Designing an antibody Fv against cellular retinoic acid binding protein 2

The target is cellular retinoic acid binding protein 2 from Neognathae: MPNFSGNWKMKSSENFEELLKALGVNVMLRKIAVAAAAKPAVEIRQDGESFYIRTSTPVRTTEIRFRVGEEFEEQTVDGRPCKSLARWESEKKMVCEQRLLRGDGPKTGWAREMSSDGELILTMTADDVVCTRVYIRE

The starting Fv (heavy chain H:, light chain L:, each numbered sequentially; target residues take no prefix) is: VH: EVQLVESGGGLIQPGGSLRLSCAASGFTRDISLMSWVRQAPGKGLEWVSVILLDGETYYADSVKGRFTISRDNSKNTLYLQMSSLRAEDTAVYYCARIEFPPEYYWGQGTMVTVSS VL: DIQMTQSPFTLSASVGDRVTITCRASQSIDKDLNWYQQKPGKAPKLLIYAASYLYSGVPSRFSGSESGTDFTLTISSLQPEDFATYYCQQDDDSSFTFGQGTKVEIK

Modelled complex:
Amino acid sequence: MPNFSGNWKMKSSENFEELLKALGVNVMLRKIAVAAAAKPAVEIRQDGESFYIRTSTPVRTTEIRFRVGEEFEEQTVDGRPCKSLARWESEKKMVCEQRLLRGDGPKTGWAREMSSDGELILTMTADDVVCTRVYIRE
Amino acid sequence: EVQLVESGGGLIQPGGSLRLSCAASGFTRDISLMSWVRQAPGKGLEWVSVILLDGETYYADSVKGRFTISRDNSKNTLYLQMSSLRAEDTAVYYCARIEFPPEYYWGQGTMVTVSS
Amino acid sequence: DIQMTQSPFTLSASVGDRVTITCRASQSIDKDLNWYQQKPGKAPKLLIYAASYLYSGVPSRFSGSESGTDFTLTISSLQPEDFATYYCQQDDDSSFTFGQGTKVEIK
């Protein structure tokens, strides 16, 4: 199994604004969020099934800690509290389902996958909208 | 906890000027927009102006050229400079804040009366 | 500016009634439509955003839906605290236009 540990810089991003729109973020906040999240840096520490993931932009830092197979609390991409459960879909791909703690919204989730070239592929979803971000190891 | 408090309303004659303030406290999220919304007595809500985090501003047609929205980040305060006031500007003026992640906050409003 | 036409302007209803309020946009605004509740002397409170997403803390008797440029707020069983004025607001562009409001009154 690949180890996801490392410091990662974003190489590409597709459909992030479309994802925010599906989440109900208004057009002006979408402009701001896209600019603020344009160059995220990601630190991952993996020890077996245990993960620490820190995502940093100039305006905010988020951290999650979880074990694959065990529910944990985090926030959706748009910051709503949720229960999350990560599972291995394959040796190289971890998928996560999310359930909102309060309110309504689209079905959300994410996946993190290691490519054959050693790149980290983050997929974020809201209903049928898919945002793909690709990171390279620093 | 989080709070928006408007001030600076009052009675003013047509053609006069007035500056409204909205003091924001307890907010921790960095990505947001701030706006002014007004409500004439017995009437509906009317959007007035918005300022984005990057300082970009937008105005309703009814106030363009007469009102200026601004903010002072060191004081966490939003302003609305109103000039060339008209009777139809008479309203309660609300300060509103919309955040990312989405949260919606409103002040309790300040009354502006434009009358001879 | 995008015009929002809200109907009815006034609605009389009894506790327990199903209430439906409609808002029409002058052009496509996708799902960029919010619903607010306002009681006399109070600031508005958000109920629904993105046409159909229930805001945190709002009772589930409130729901929103859309078809094309027509948007609907539904209260499935009206409660005493729901007598208020309701506004739609588009946030598809920088103008943030409101409808004229619907006052829901005791029959």
């Amino acid at each position: 199994m690949p180890n996801f540990s490392g410091n990662w810089k974003m190489k590409s991003s597709e459909n992030f604004e479309e994802l925010l729109k599906a989440l109900g973020v208004n057009v002006m906040l979408r402009k701001i969020a896209v600019a603020a999240a344009a160059k995220p840096a990601v630190e991952i520490r993996q020890d077996g099934e245990s993960f620490y993931i820190r995502t940093s932009t100039p305006v905010r830092t988020t951290e999650i800690r979880f074990r694959v197979g065990e529910e944990f609390e985090e926030q959706t991409v748009d910051g709503r509290p949720c229960k999350s459960l990560a599972r291995w879909e394959s040796e190289k791909k971890m998928v996560c389902e999310q359930r909102l703690l309060r309110g309504d919204g689209p079905k959300t989730g994410w996946a993190r996958e290691m490519s054959s070239d050693g790149e980290l592929i983050l997929t974020m979803t809201a209903d049928d909208v898919v945002c793909t971000r690709v990171y390279i190891r620093e | 906890e989080v709070q928006l408090v408007e001030s600076g309303g009052g009675l003013i004659q047509p053609g006069g000027s007035l500056r409204l303030s909205c003091a924001a406290s307890g907010f921790t999220r960095d990505i947001s927009l701030m706006s002014w919304v007004r409500q004439a007595p017995g009437k509906g809500l009317e959007w007035v102006s918005v300022i984005l985090l990057d300082g970009e501003t937008y105005y309703a047609d009814s106030v363009k050229g007469r009102f200026t929205i601004s903010r002072d980040n060191s004081k966490n305060t939003l302003y609305l400079q109103m000039s060339s006031l008209r009777a139809e500007d008479t309203a309660v003026y609300y300060c509103a804040r919309i955040e990312f992640p989405p949260e919606y906050y409103w002040g309790q409003g300040t009354m502006v009366t434009v009358s001879s | 500016d995008i015009q929002m036409t809200q109907s009815p302007f006034t609605l009389s209803a009894s506790v327990g009634d199903r209430v439906t309020i409609t808002c029409r946009a002058s052009q496509s605004i996708d799902k960029d439509l919010n619903w607010y509740q306002q009681k006399p002397g109070k600031a508005p409170k958000l109920l629904i955003y993105a046409a159909s997403y229930l805001y945190s803390g709002v009772p589930s008797r409130f729901s929103g839906s859309e078809s094309g440029t027509d948007f609907t707020l539904t209260i499935s069983s009206l409660q005493p605290e729901d007598f208020a004025t309701y506004y739609c607001q588009q946030d598809d562009d920088s103008s943030f236009t409101f409808g004229q409001g619907t006052k829901v009154e005791i029959k």

All structures and outcomes here come from computation, not from experiment.

Step 1. Should L:Asp30Ala/L:Tyr53Pro be avoided?

Result: Yes, predicted binding drops, and the starting design remains the running best. Alanine gives up the salt bridge from L:Asp30 to Lys21. Proline in CDR-L2 loses the tyrosine's hydrogen bond to the Ala22 backbone and its packing against Leu23, Gly24, Gly105 and Pro106. Either loss could be responsible.

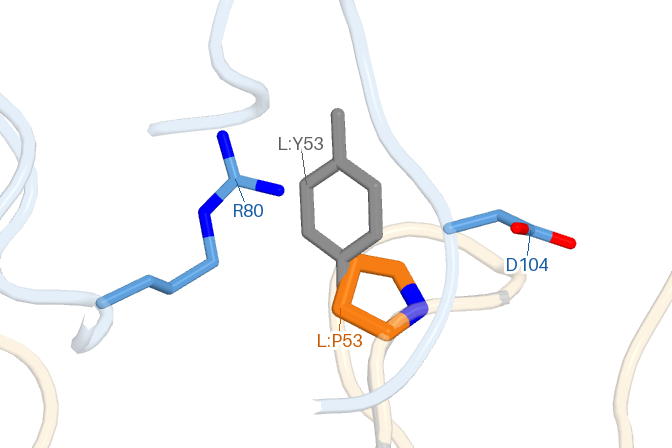
L:Tyr53Pro near Arg80 and Asp104, with the old binder laid onto the new pose, the old side chain gray, the new one orange and target residues blue. Only one of the repeated predictions is pictured each time, with dashes for its possible hydrogen bonds; the text counts only contacts that most of the models share.

Step 2. Does the H:Tyr58His/H:Phe100Gly/L:Ser52Gln variant retain less affinity than the running best?

Result: No, its predicted affinity is about the same, and it is not kept. Glycine removes the CDR-H3 ring lying against Leu20, Val25, Leu29, Ala33 and Asp78, histidine loses a hydrogen bond to Lys31, and L:Gln52 stays peripheral. New hydrogen bonds from L:Tyr49 to Arg80 and the Asp104 backbone may compensate.

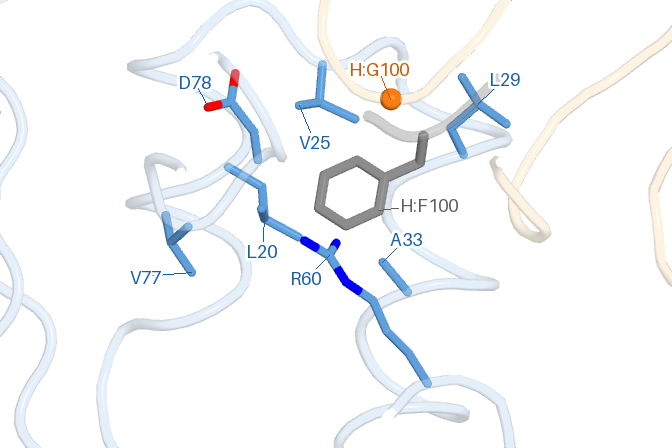
H:Phe100Gly with Leu20, Val25, Leu29, Ala33 and Asp78.

Step 3. Rate H:Pro101Ser/L:Tyr53Arg/L:Ser94Thr: helps, hurts, or neutral?

Result: Neutral in the prediction, so the running best stands. L:Arg53 hydrogen-bonds to the backbone of Ala22 and Leu23 but sits near the like-charged Arg80. L:Thr94 gains contact with Met28, while H:Ser101 only grazes Asp78 and Gly79, where proline rested. Gains and losses plausibly cancel.

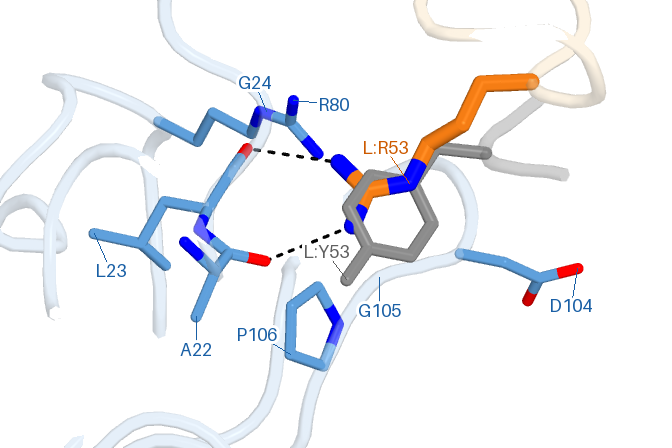
L:Tyr53Arg with Ala22, Leu23, Arg80 and Pro106.

Step 4. If we swap in H:Arg29Asp/L:Asp32Glu, does the binder hold onto the target any differently?

Result: Yes, it is predicted to hold on better, and this becomes the running best. In CDR-L1, L:Asp32 hardly reaches Arg30, whereas glutamate, one carbon longer, forms a salt bridge with it. That is a likely contributor, but H:Arg29Asp may matter too, although neither residue there makes a steady target contact.

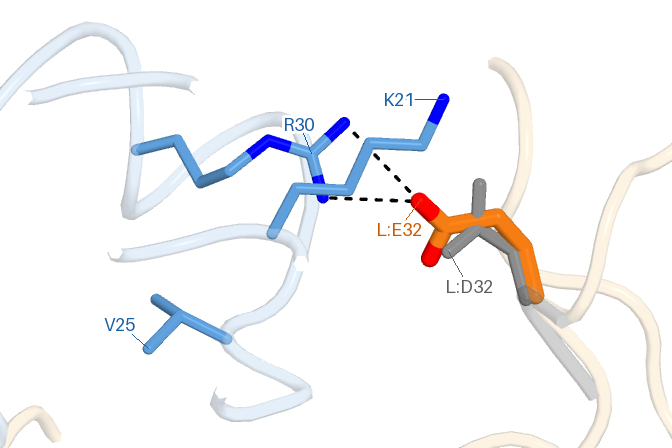
L:Asp32Glu with Lys21, Val25 and Arg30.

Step 5. Should H:Leu53Ser/H:Phe100Leu be avoided?

Result: No, it boosts predicted binding, and both replacements carry forward. H:Leu100 trades the ring's wider contacts for Val25 and Leu29, keeping a backbone hydrogen bond to Arg60. H:Ser53 largely lets go of Ile32. Leucine may fit the hydrophobic patch more comfortably, though its effect cannot be separated from the serine's.

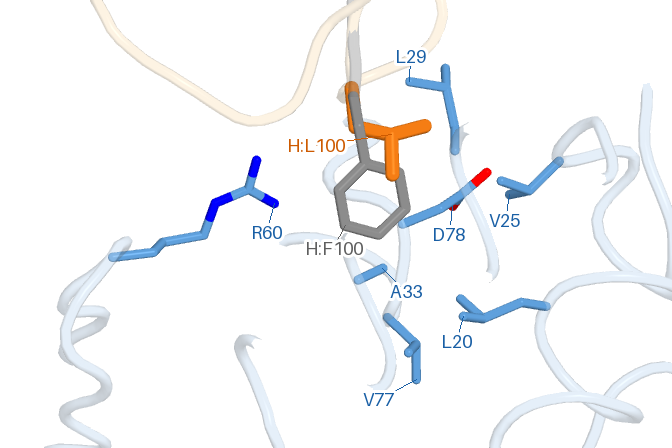
H:Phe100Leu with Leu20, Val25, Leu29, Ala33 and Arg60.

Step 6. Does the H:Asp30Leu/H:Leu33Ile/H:Leu52Pro variant retain less affinity than the running best?

Result: No, computed affinity is much the same, and the variant is set aside. H:Leu30 exchanges a salt bridge to Arg60 for packing against Val59. H:Ile33 touches Met28 as well as Leu29, while H:Pro52 keeps Met28 but loses Ile32. The new nonpolar contacts seem only to offset the losses.

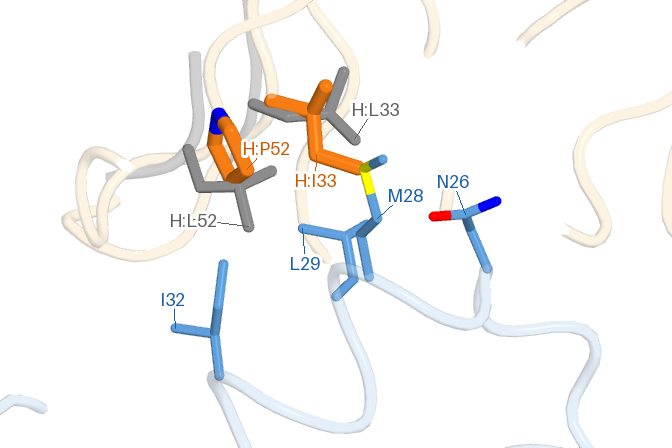
H:Leu33Ile/H:Leu52Pro with Asn26, Met28, Leu29 and Ile32.

Step 7. Rate H:Ile31Pro/L:Tyr49Asp: helps, hurts, or neutral?

Result: Hurts, by a large predicted margin, and the pair is discarded. H:Pro31 keeps Val59 and meets Ala36 but leaves Ile32 and Ala33. In the framework, the short L:Asp49 loses the tyrosine's contact with Gly24 and its hydrogen bonds to Arg80 and the Asp104 backbone. Disturbing two patches at once may explain the size of the drop.

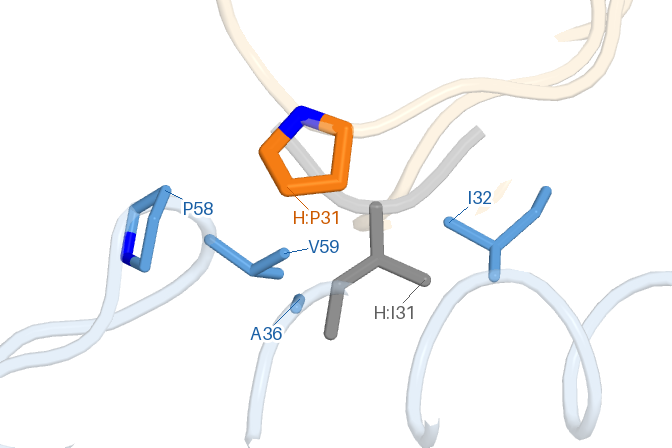
H:Ile31Pro with Ile32, Ala36 and Val59, the old binder laid onto the new pose.

Step 8. If we swap in H:Ile98Ala/H:Leu100Tyr, does the binder hold on any differently?

Result: Yes, its modelled hold weakens, so neither is kept. Alanine scarcely reaches Leu29, which isoleucine covered. Tyrosine also leaves Leu29, although it adds contacts with Leu20 and Ala33 and a hydrogen bond to the Val77 backbone. Elsewhere, H:Leu52 and H:Tyr58 come away from Met28. The ring's wider reach apparently fails to repay these losses.

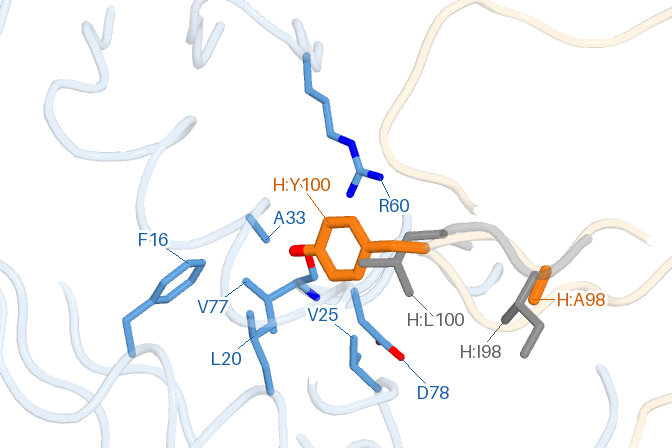
H:Ile98Ala/H:Leu100Tyr with Leu20, Val25, Ala33, Arg60 and Val77.

Step 9. Should L:Ser56Lys/L:Phe96Leu be avoided?

Result: Not necessarily; it is predicted to be neutral, and the running best stays. Lysine, like serine, only brushes Arg102 and Gly103. In CDR-L3, leucine rests against Met28 as phenylalanine does, suggesting that this contact needs no aromatic ring.

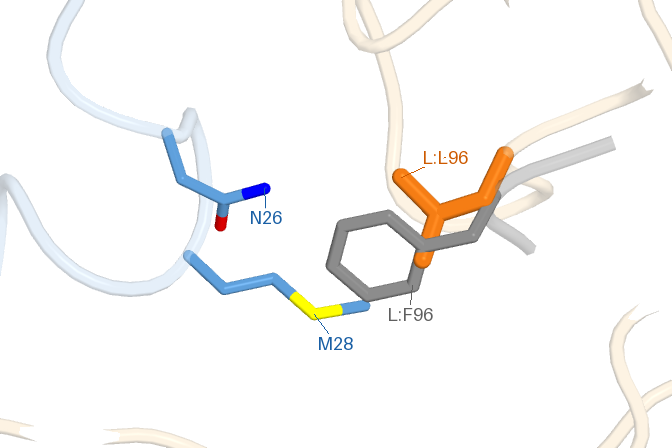
L:Phe96Leu with Asn26 and Met28.

Step 10. Does the H:Asp54Arg/L:Phe96Leu variant retain less affinity than the running best?

Result: No, it is expected to retain about the same, and it is not adopted. L:Leu96 again preserves the Met28 contact. H:Arg54 lies against Ile32, which aspartate only skims, but that nonpolar side chain offers no partner for its charge.

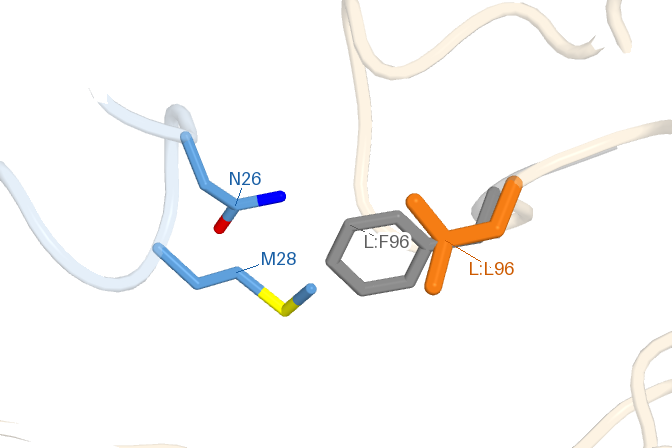
L:Phe96Leu beside Asn26 and Met28.

Step 11. Rate H:Ile98Thr/L:Lys31Thr/L:Tyr53Arg: helps, hurts, or neutral?

Result: Helps, according to the prediction, and all three enter the running best. L:Tyr53 lay along Asp104, Gly105 and Pro106 and bonded to Asp127. Arginine instead meets Gly24 and hydrogen-bonds to the backbone of Lys21 and Ala22, at a helix end where exposed carbonyls suit a positive donor. Unlike in step 3, it shows no close approach to Arg80, which may matter. H:Thr98 loosens contact with Leu29 and L:Thr31 just reaches Lys21, but either could share the credit.

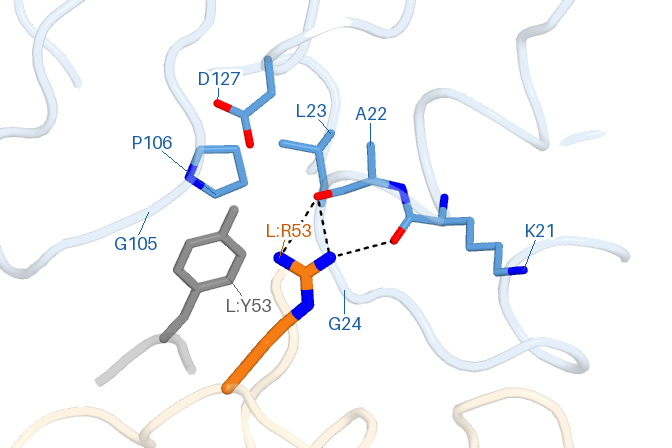
L:Tyr53Arg with Lys21, Ala22, Gly24, Pro106 and Asp127.

Step 12. If we swap in H:Pro102Ile/L:Tyr49Trp, does the binder hold on any differently?

Result: Yes, its predicted hold is far weaker, and the pair is dropped. Isoleucine loses the proline's packing against Gly24 and Val25, and neighbouring H:Pro101 leaves Asp78, so the rigid proline may help shape CDR-H3. Tryptophan still touches Gly24, and the contacts do not reveal whether its bulk carries a cost.

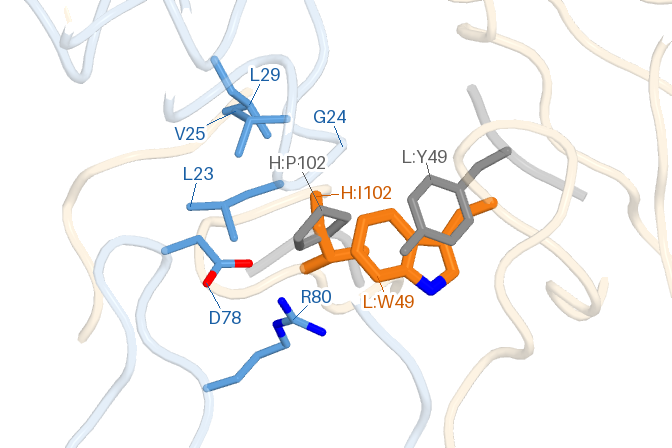
H:Pro102Ile/L:Tyr49Trp with Gly24, Val25, Leu29 and Asp78.

Step 13. Should H:Ser53Gly/L:Tyr49His/L:Asp91Asn be avoided?

Result: Yes, computed binding falls, leaving the running best unchanged. Local contacts explain little: glycine still grazes Ile32, histidine stays on Gly24, and asparagine keeps the hydrogen bonds to Asn26. The cost may be indirect, since H:Ile31 loses Leu29 while H:Leu52 and H:Asp54 lose Ile32.

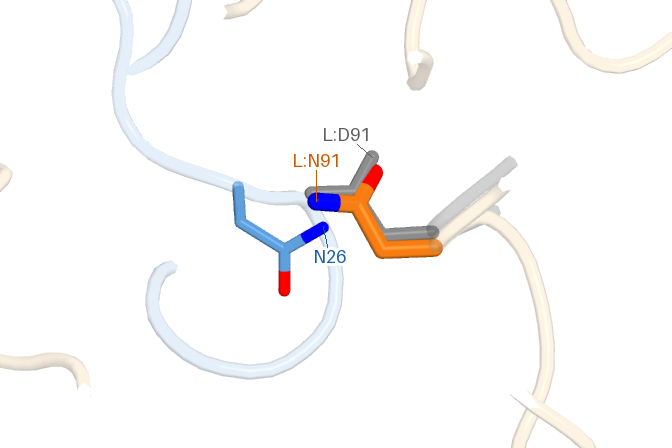
L:Asp91Asn with Asn26.

Step 14. Does the H:Asp30Pro/L:Ser94Asn/L:Ser95Arg variant retain less affinity than the running best?

Result: No, modelled affinity is about level, and nothing is carried forward. Proline removes the salt bridge to Arg60, but H:Asp29 takes it over, which probably cushions the loss. L:Asn94 remains at the fringe of Met28, and L:Arg95, like the serine, has no lasting target contact.

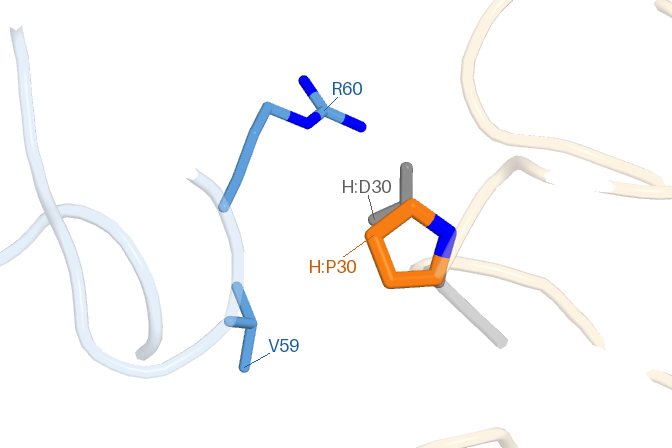
H:Asp30Pro with Val59 and Arg60.

The best design overall comes from step 11 and is predicted to bind far better than the start. It carries H:Arg29Asp/H:Leu53Ser/H:Ile98Thr/H:Phe100Leu and L:Lys31Thr/L:Asp32Glu/L:Tyr53Arg.

Its sequence is: VH: EVQLVESGGGLIQPGGSLRLSCAASGFTDDISLMSWVRQAPGKGLEWVSVILSDGETYYADSVKGRFTISRDNSKNTLYLQMSSLRAEDTAVYYCARTELPPEYYWGQGTMVTVSS VL: DIQMTQSPFTLSASVGDRVTITCRASQSIDTELNWYQQKPGKAPKLLIYAASRLYSGVPSRFSGSESGTDFTLTISSLQPEDFATYYCQQDDDSSFTFGQGTKVEIK

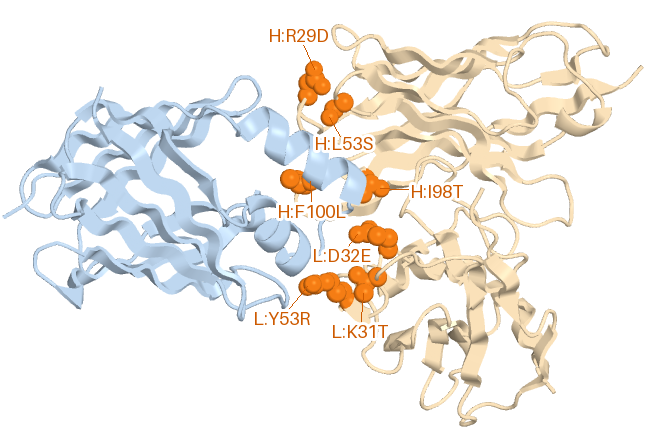
The whole final complex, with the target pale blue, the binder pale orange and side chains that differ from the start as orange spheres.

What does this target want from a binder? Because the replacements come in groups, each preference is an inference. The predictions favor nonpolar cover for Val25 and the helix bearing Met28, Leu29, Ile32 and Ala33, supplied by H:Ile31, H:Leu33, H:Leu52, H:Leu100, H:Pro102 and phenylalanine or leucine at L:96. Around that patch they favor matched polar partners: L:Asp30 for Lys21, the longer L:Glu32 for Arg30, an acid at H:30 or H:29 for Arg60, L:Asp91 for Asn26, and L:Arg53 for the backbone of Lys21 and Ala22.

The predictions also favor keeping L:Tyr49 against Gly24, since every variant replacing it fares worse, most sharply alongside H:Ile31Pro or H:Pro102Ile. They argue against pairing L:Asp30Ala with proline at L:53, and against pairing alanine at H:98 with a bulky tyrosine at H:100.